User: The target is the antitoxin Xre/MbcA/ParS-like toxin-binding domain-containing protein from Micrococcaceae.

Target sequence: MRMDFRAVWGDAWNMKTLNHSAVYVETTRANIHDIVRTLIDAVGAETVGHIAGSTDATAPHRWAHPQGTELDILTKERLRLGYRVWLTLQSLEDPQAAVDWLMAPNRALDEERPMDFIARLHAQQVVSTAETLVTGDATR

Starting minibinder: NSKEPEPIVDDAREFLKKRLKKAQALKAQLEKDIAEGLPNAKEKAEYVELVKDLIADFKHIISDLQN

Here is the predicted structure of the unmutated complex.
Amino acid sequence: MRMDFRAVWGDAWNMKTLNHSAVYVETTRANIHDIVRTLIDAVGAETVGHIAGSTDATAPHRWAHPQGTELDILTKERLRLGYRVWLTLQSLEDPQAAVDWLMAPNRALDEERPMDFIARLHAQQVVSTAETLVTGDATR
Amino acid sequence: NSKEPEPIVDDAREFLKKRLKKAQALKAQLEKDIAEGLPNAKEKAEYVELVKDLIADFKHIISDLQN
Repeated sequence: MRMDFRAVWGDAWNMKTLNHSAVYVETTRANIHDIVRTLIDAVGAETVGHIAGSTDATAPHRWAHPQGTELDILTKERLRLGYRVWLTLQSLEDPQAAVDWLMAPNRALDEERPMDFIARLHAQQVVSTAETLVTGDATR
Repeated sequence: NSKEPEPIVDDAREFLKKRLKKAQALKAQLEKDIAEGLPNAKEKAEYVELVKDLIADFKHIISDLQN
């Protein structure tokens, strides 16, 4: 029986304050194929491919299957970073705001999209910007 | 008293240390390939920069999970 991560960390996702340990633990423990499936449902397969640095439009659906191809290390880590950012944004009340944020040019990121920073593995910059958004210390 | 570490957090930290070792090995292999004059040196150098950022992120997370 799998440990129910919501039973352990659920309050952290429902609170206004961010719990870094809960996000780190979940992004580390989650099965990569489940991560891909979650991200496809959230942002669509094309966006998942972009985040992972893939030029193969069919690859994200293959990554979603456990019997599928072993993913190379950079692909896996881009996907894990994307999932970390996605979980960080789940403190927002509006799920569409999280999707829009990933795709829109961001002033704190030199007018580049957060999804592009994920693809480049610029983790500190993109995660810090997401954390600032959800804590209400607000970029203007 | 001492904090009781959550088994789930300890498992995550150990898995992350394994991922860090893999990233360090990848970086070392890319640097060796470049030094030996193997093909695609420019692409490999770009990958080295990506892997350096990844290594820094892993070290940061590992440190945070200890506190």

Expert: All structures and effects on binding here are computed predictions, with nothing measured in an experiment.

User: The binder's Leu54, in helix 2, rests against target Glu77. What does Leu54Phe do?

Expert: The predicted effect is negative, so the starting design stays. No reliable bound arrangement emerges, perhaps because the rigid ring fits poorly in leucine's space.

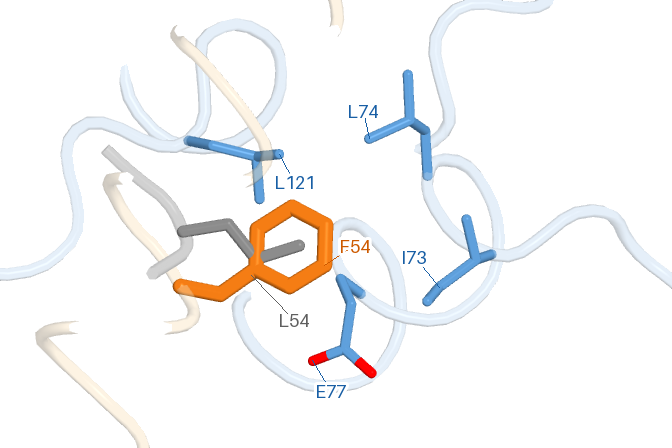
Leu54Phe near target Ile73, Leu74, Glu77 and Leu121, with the old side chain gray, the new one orange and target residues blue. In every panel, a dashed line is a polar contact in that particular model; the description keeps to bonds found in a majority of the models.

User: Glu4, in a binder loop, has no stable contact with the target. What about Glu4Val?

Expert: It is predicted to boost binding, giving the best design so far. Valine nestles against target Trp9, Ser21 and Ala22. The gain may come from covering this largely nonpolar patch or from removing a charge beside it.

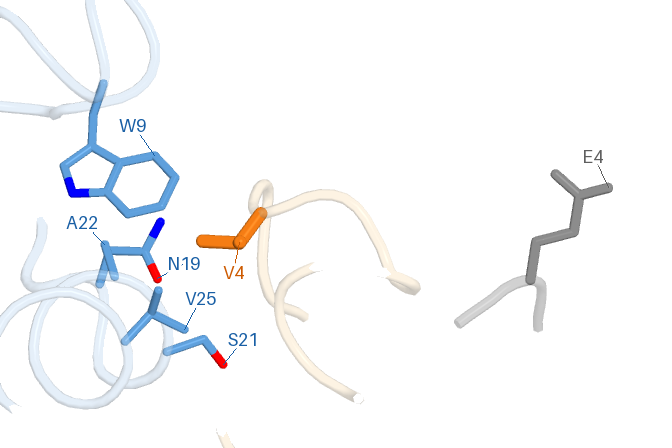
Glu4Val in overlay, with target Trp9, Asn19, Ser21, Ala22 and Val25.

User: Binder Asp57 forms a salt bridge with target Arg84 and touches target Ala123. How does Asp57Tyr fare?

Expert: This variant is expected to be a weaker binder, so aspartate stays. Tyrosine still touches Ala123, but Arg84 loses both the bridge and its contact with binder Ile61. The charge pairing probably matters here.

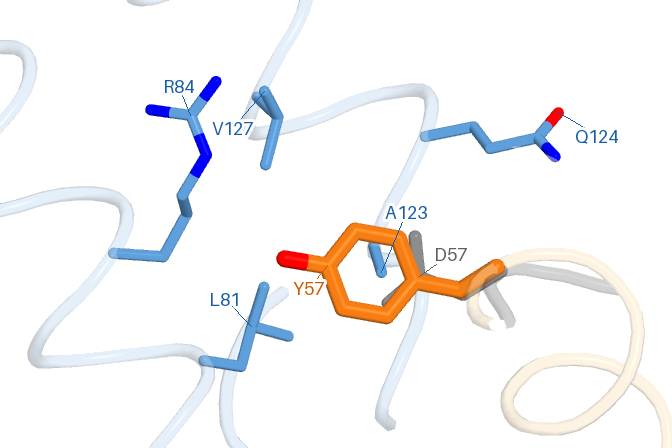
Asp57Tyr with target Arg84, Ala123 and Gln124.

User: Arg19, in binder helix 1, makes a salt bridge to target Glu77 and lies against the similarly charged target Arg80. What happens with Arg19Phe?

Expert: It is expected to reduce affinity sharply and is dropped. The binder has no convincing placement, which suggests that a bulky nonpolar ring suits these charged surroundings poorly.

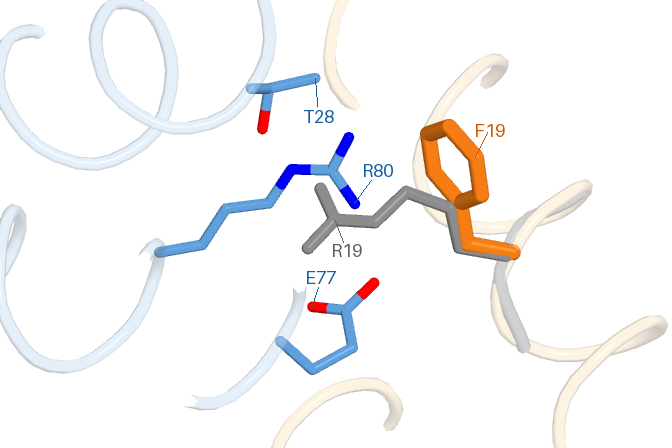
Arg19Phe in overlay, with target Thr28, Glu77 and Arg80.

User: And Lys3Leu, at a binder loop position with no lasting target contact?

Expert: The predicted effect is neutral, and lysine stays. Leucine finds no steady partner either, which probably explains it.

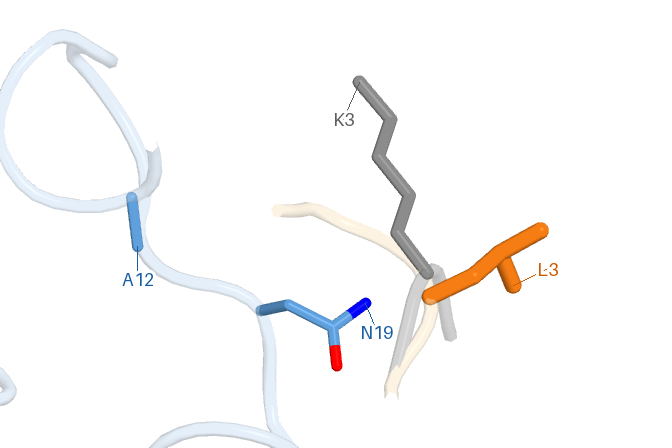
Lys3Leu with target Ala12 and Asn19.

User: Binder Val9 grazes target Val25, and binder Tyr47 leans on target Leu74. What do Val9Leu and Tyr47Lys do together?

Expert: They are expected to enhance affinity greatly, and both enter the best design so far. Leu9 only brushes target Ser21 and Val25, while Lys47 keeps the Leu74 contact. These contacts don't explain so large a gain, and neither edit can be credited alone.

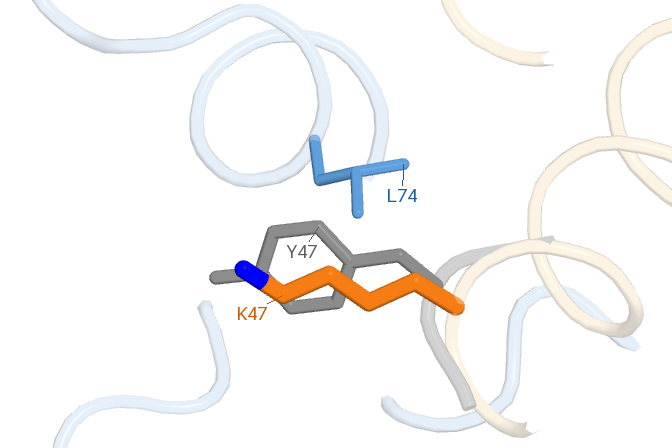
Tyr47Lys with target Leu74.

User: With binder Lys47 now against target Leu74, what does Lys47Arg do?

Expert: Predicted binding is about the same, so lysine remains. Arginine keeps that contact and adds a salt bridge to target Asp72. Binder Leu50 and Val51 also meet Leu74, and binder Asp53 meets target Leu121. The new bridge may only repay the cost of pulling its charges away from water.

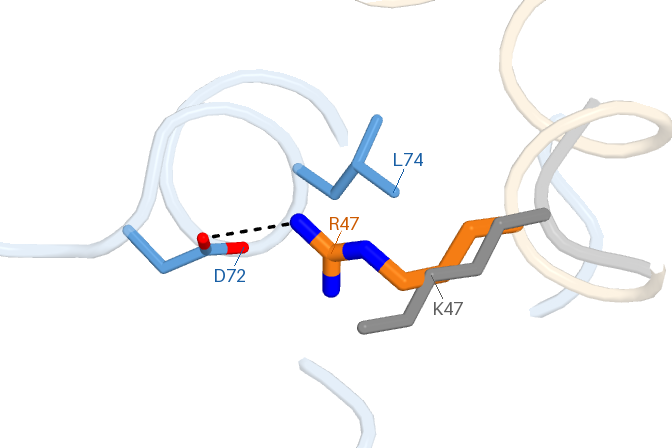
Lys47Arg with target Asp72 and Leu74.

User: Binder Ile61 sits against target Tyr24 and Arg84. What about Ile61Glu?

Expert: It is predicted to diminish binding severely, so isoleucine stays. Glutamate touches Tyr24 and forms a salt bridge with Arg84. However, binder Asp57 loses its own Arg84 bridge and its contact with target Ala123, and binder Asp64 loses its hydrogen bond to Tyr24. The added acid seems to compete with an existing polar network.

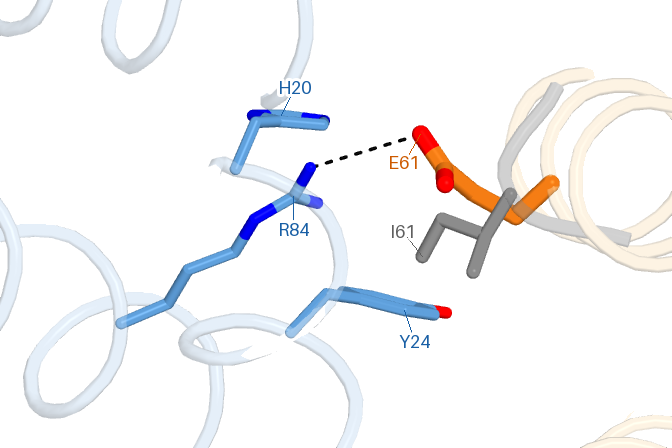
Ile61Glu with target His20, Tyr24 and Arg84.

User: Binder Arg19 contacts target Thr28, Glu77 and Arg80, while binder Lys47 touches target Leu74. What of Arg19Asp with Lys47Phe?

Expert: The predicted effect is strongly negative, and neither is kept. No dependable complex emerges. Aspartate may be repelled by Glu77, but its effect can't be separated from the phenylalanine's.

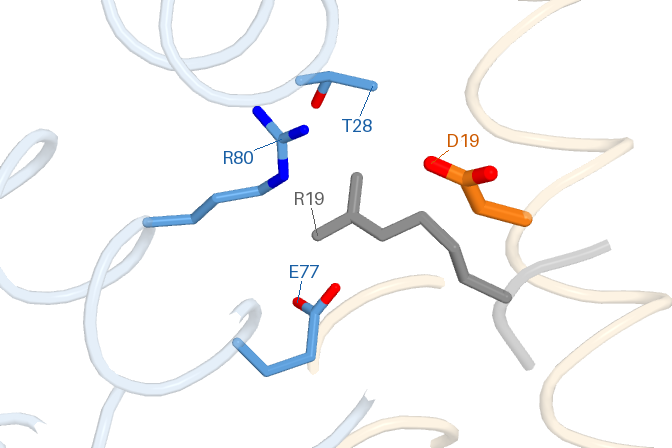
Arg19Asp with target Thr28, Glu77 and Arg80.

User: Binder Leu65 touches target Ser21 and Tyr24. How does Leu65Ile compare?

Expert: Expected affinity hardly moves, and leucine is retained. Isoleucine keeps Tyr24 and loses Ser21, suggesting that the serine contact adds little.

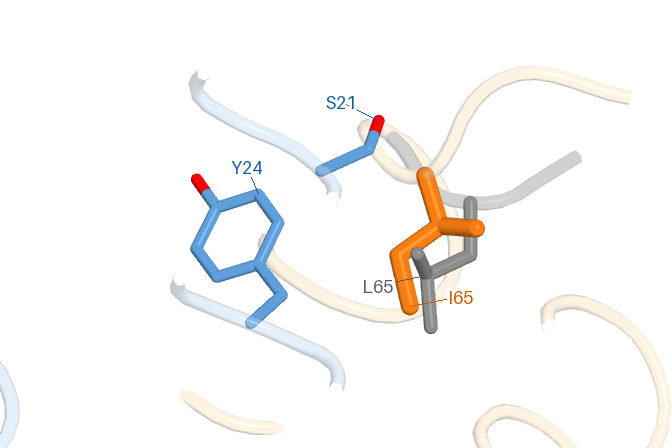
Leu65Ile with target Ser21 and Tyr24.

User: Binder Phe58 lies on target Glu77, and binder Ile61 on target Tyr24 and Arg84. What about Phe58Tyr plus Ile61Met?

Expert: The variant is expected to bind about equally well, so neither edit carries forward. Both residues keep their partners, and tyrosine adds a hydrogen bond to Glu77. Meanwhile binder Arg19 trades its Glu77 bridge for contacts with target Thr28, and binder Leu26 leaves target Ile73. Gains and losses may cancel.

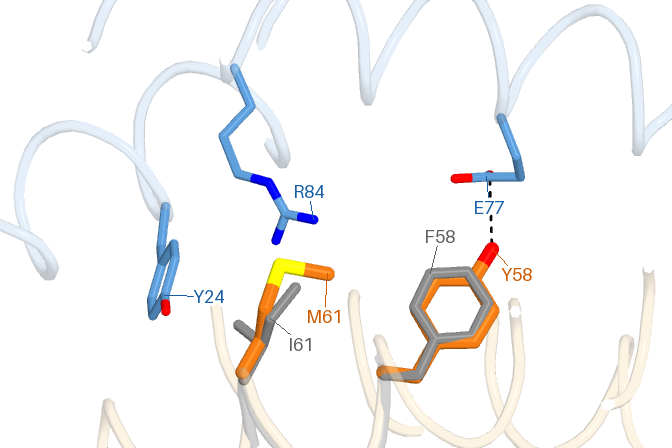
Phe58Tyr and Ile61Met with target Tyr24, Glu77 and Arg84.

User: Binder Asp53 only skims target Arg120, Leu121 and His122. What does Asp53Asn do?

Expert: The predicted effect is positive, making this the best design so far. Asparagine hydrogen-bonds to the Arg120 backbone and rests on Leu121. Its amide can donate a hydrogen bond, unlike a charged aspartate, which plausibly explains the gain. Binder Leu50 and Val51 also reach target Leu74, and binder His60 reaches target Gln124.

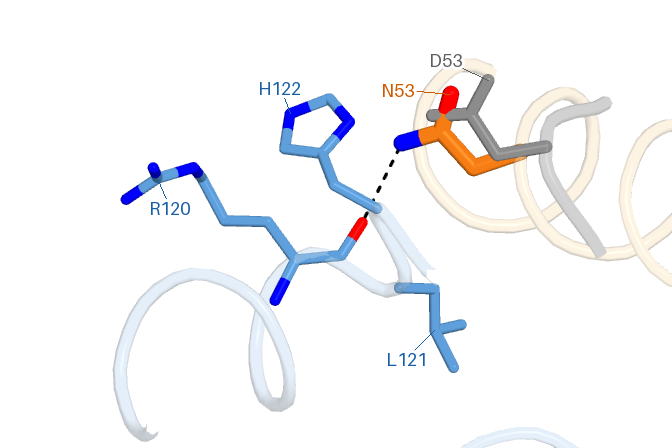
Asp53Asn with target Arg120, Leu121 and His122.

User: Binder Val4 covers target Trp9, Ser21 and Ala22. What happens with Val4Ser?

Expert: Predicted binding is essentially unchanged, and valine stays. Serine makes no stable contact, so the earlier gain here probably owes more to removing glutamate than to valine's packing.

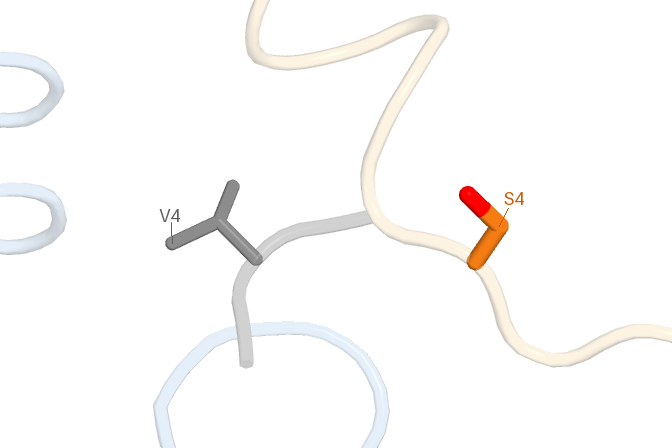
Val4Ser in overlay, with no target residue near enough to draw.

User: Binder Arg19 pairs with target Glu77 beside target Arg80, and binder His60 touches target Gln124. How do Arg19Asn and His60Phe fare?

Expert: Their predicted effect is neutral, and neither is adopted. Asn19 just brushes target Ile73, Glu77 and Arg80, while Phe60 keeps the Gln124 contact. Binder Phe15, Leu16 and Leu54 gain contacts with target Arg80, Thr28 and Ile73, respectively. Arginine's salt bridge appears replaceable, though Phe60 or the extra packing could be compensating.

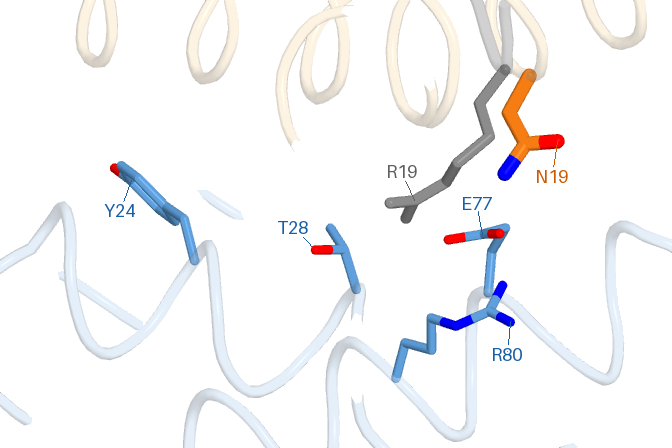
Arg19Asn with target Tyr24, Thr28, Glu77 and Arg80.

User: Binder Ala56 has no regular partner on the target. What about Ala56Thr?

Expert: No real change in affinity is expected, so alanine remains. Threonine also lacks a partner, which is the likely reason, although binder His60 loses contact with target Gln124.

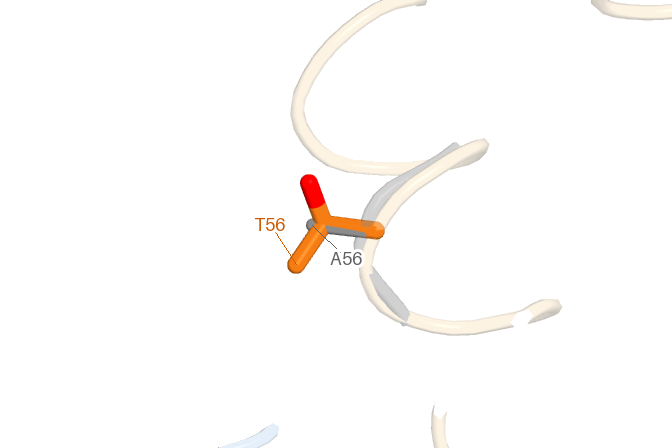
Ala56Thr, with no target residue within drawing range.

User: The backbone of binder Ser2 hydrogen-bonds to target Asn19. What does Ser2Glu do?

Expert: Predicted binding holds level, and serine is kept. Glutamate makes the same bond, presumably because a backbone interaction depends little on the side chain.

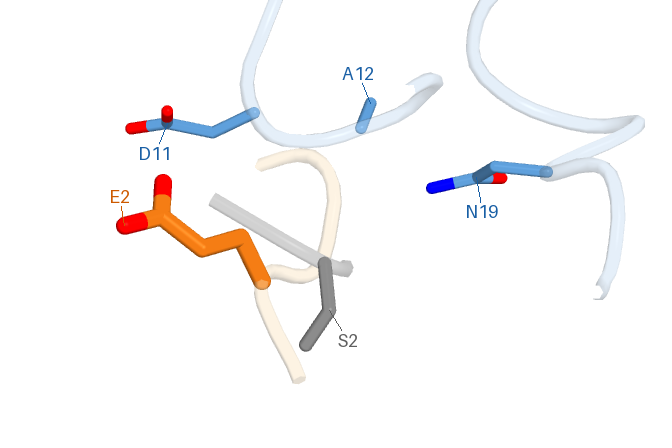
Ser2Glu with target Asp11, Ala12 and Asn19.

User: Phe15, in binder helix 1, rests on target Thr28. And Phe15Ile?

Expert: This variant is expected to be a stronger binder and becomes the best design so far. Isoleucine keeps the Thr28 contact, joined by binder Ala12. Binder Ile8 shifts from target Val25 to target Arg29, which gains a salt bridge with binder Asp11, while binder Arg19 loses its bridge to target Glu77. The smaller side chain may let the helix settle more favorably.

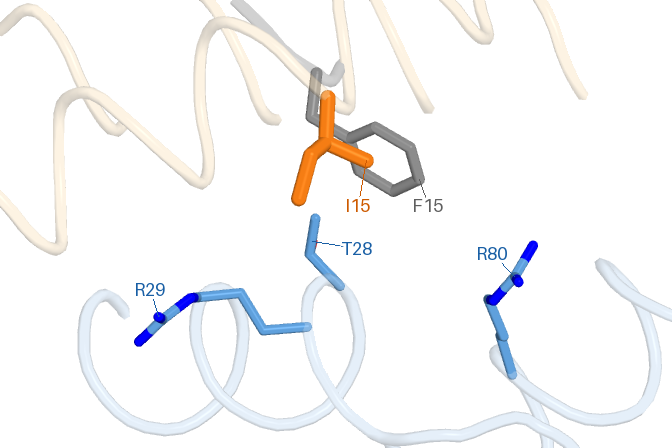
Phe15Ile with target Thr28, Arg29 and Arg80.

User: Which design is best overall?

Expert: The one carrying Glu4Val, Val9Leu, Phe15Ile, Tyr47Lys and Asp53Asn. It is expected to be a far stronger binder than the start, and its interface is predicted with confidence.

Its sequence: NSKVPEPILDDAREILKKRLKKAQALKAQLEKDIAEGLPNAKEKAEKVELVKNLIADFKHIISDLQN

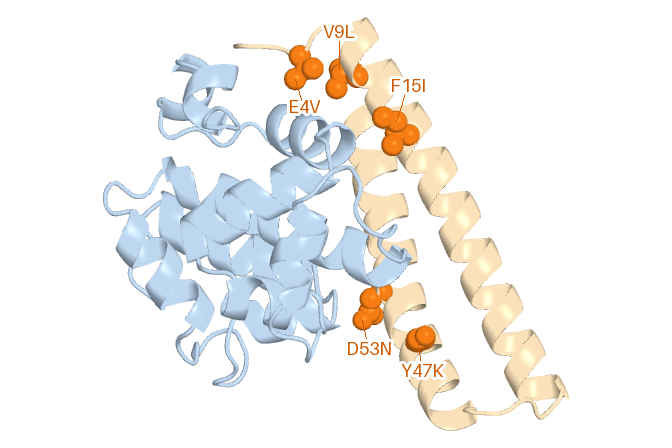
The whole final complex, with the target pale blue, the binder pale orange and side chains that differ from the start as orange spheres.

User: What does this target want from a binder?

Expert: Along binder helix 1, the predictions favor compact nonpolar side chains, with Ile8, Ala12 and Ile15 against the target's Val25, Thr28 and Arg29 patch, and binder Asp11 pairing with that arginine. Binder position 19 seems to suit a polar residue that isn't acidic.

Along helix 2, they favor binder Leu54 on target Glu77, an amide at 53 for the target Arg120 backbone, and an acid at 57 for target Arg84. Target Tyr24 is met by nonpolar binder residues at 61 and 65 and a hydrogen bond from binder Asp64. Lysine and arginine serve about equally at binder position 47, beside target Leu74.

The predictions argue against glutamate at binder positions 4 and 61, phenylalanine at 19 and 54, tyrosine at 57, and Asp19 combined with Phe47. They favor new polar contacts that leave the network around target Arg84 and Tyr24 intact, and an extra salt bridge alone is no guarantee of a gain.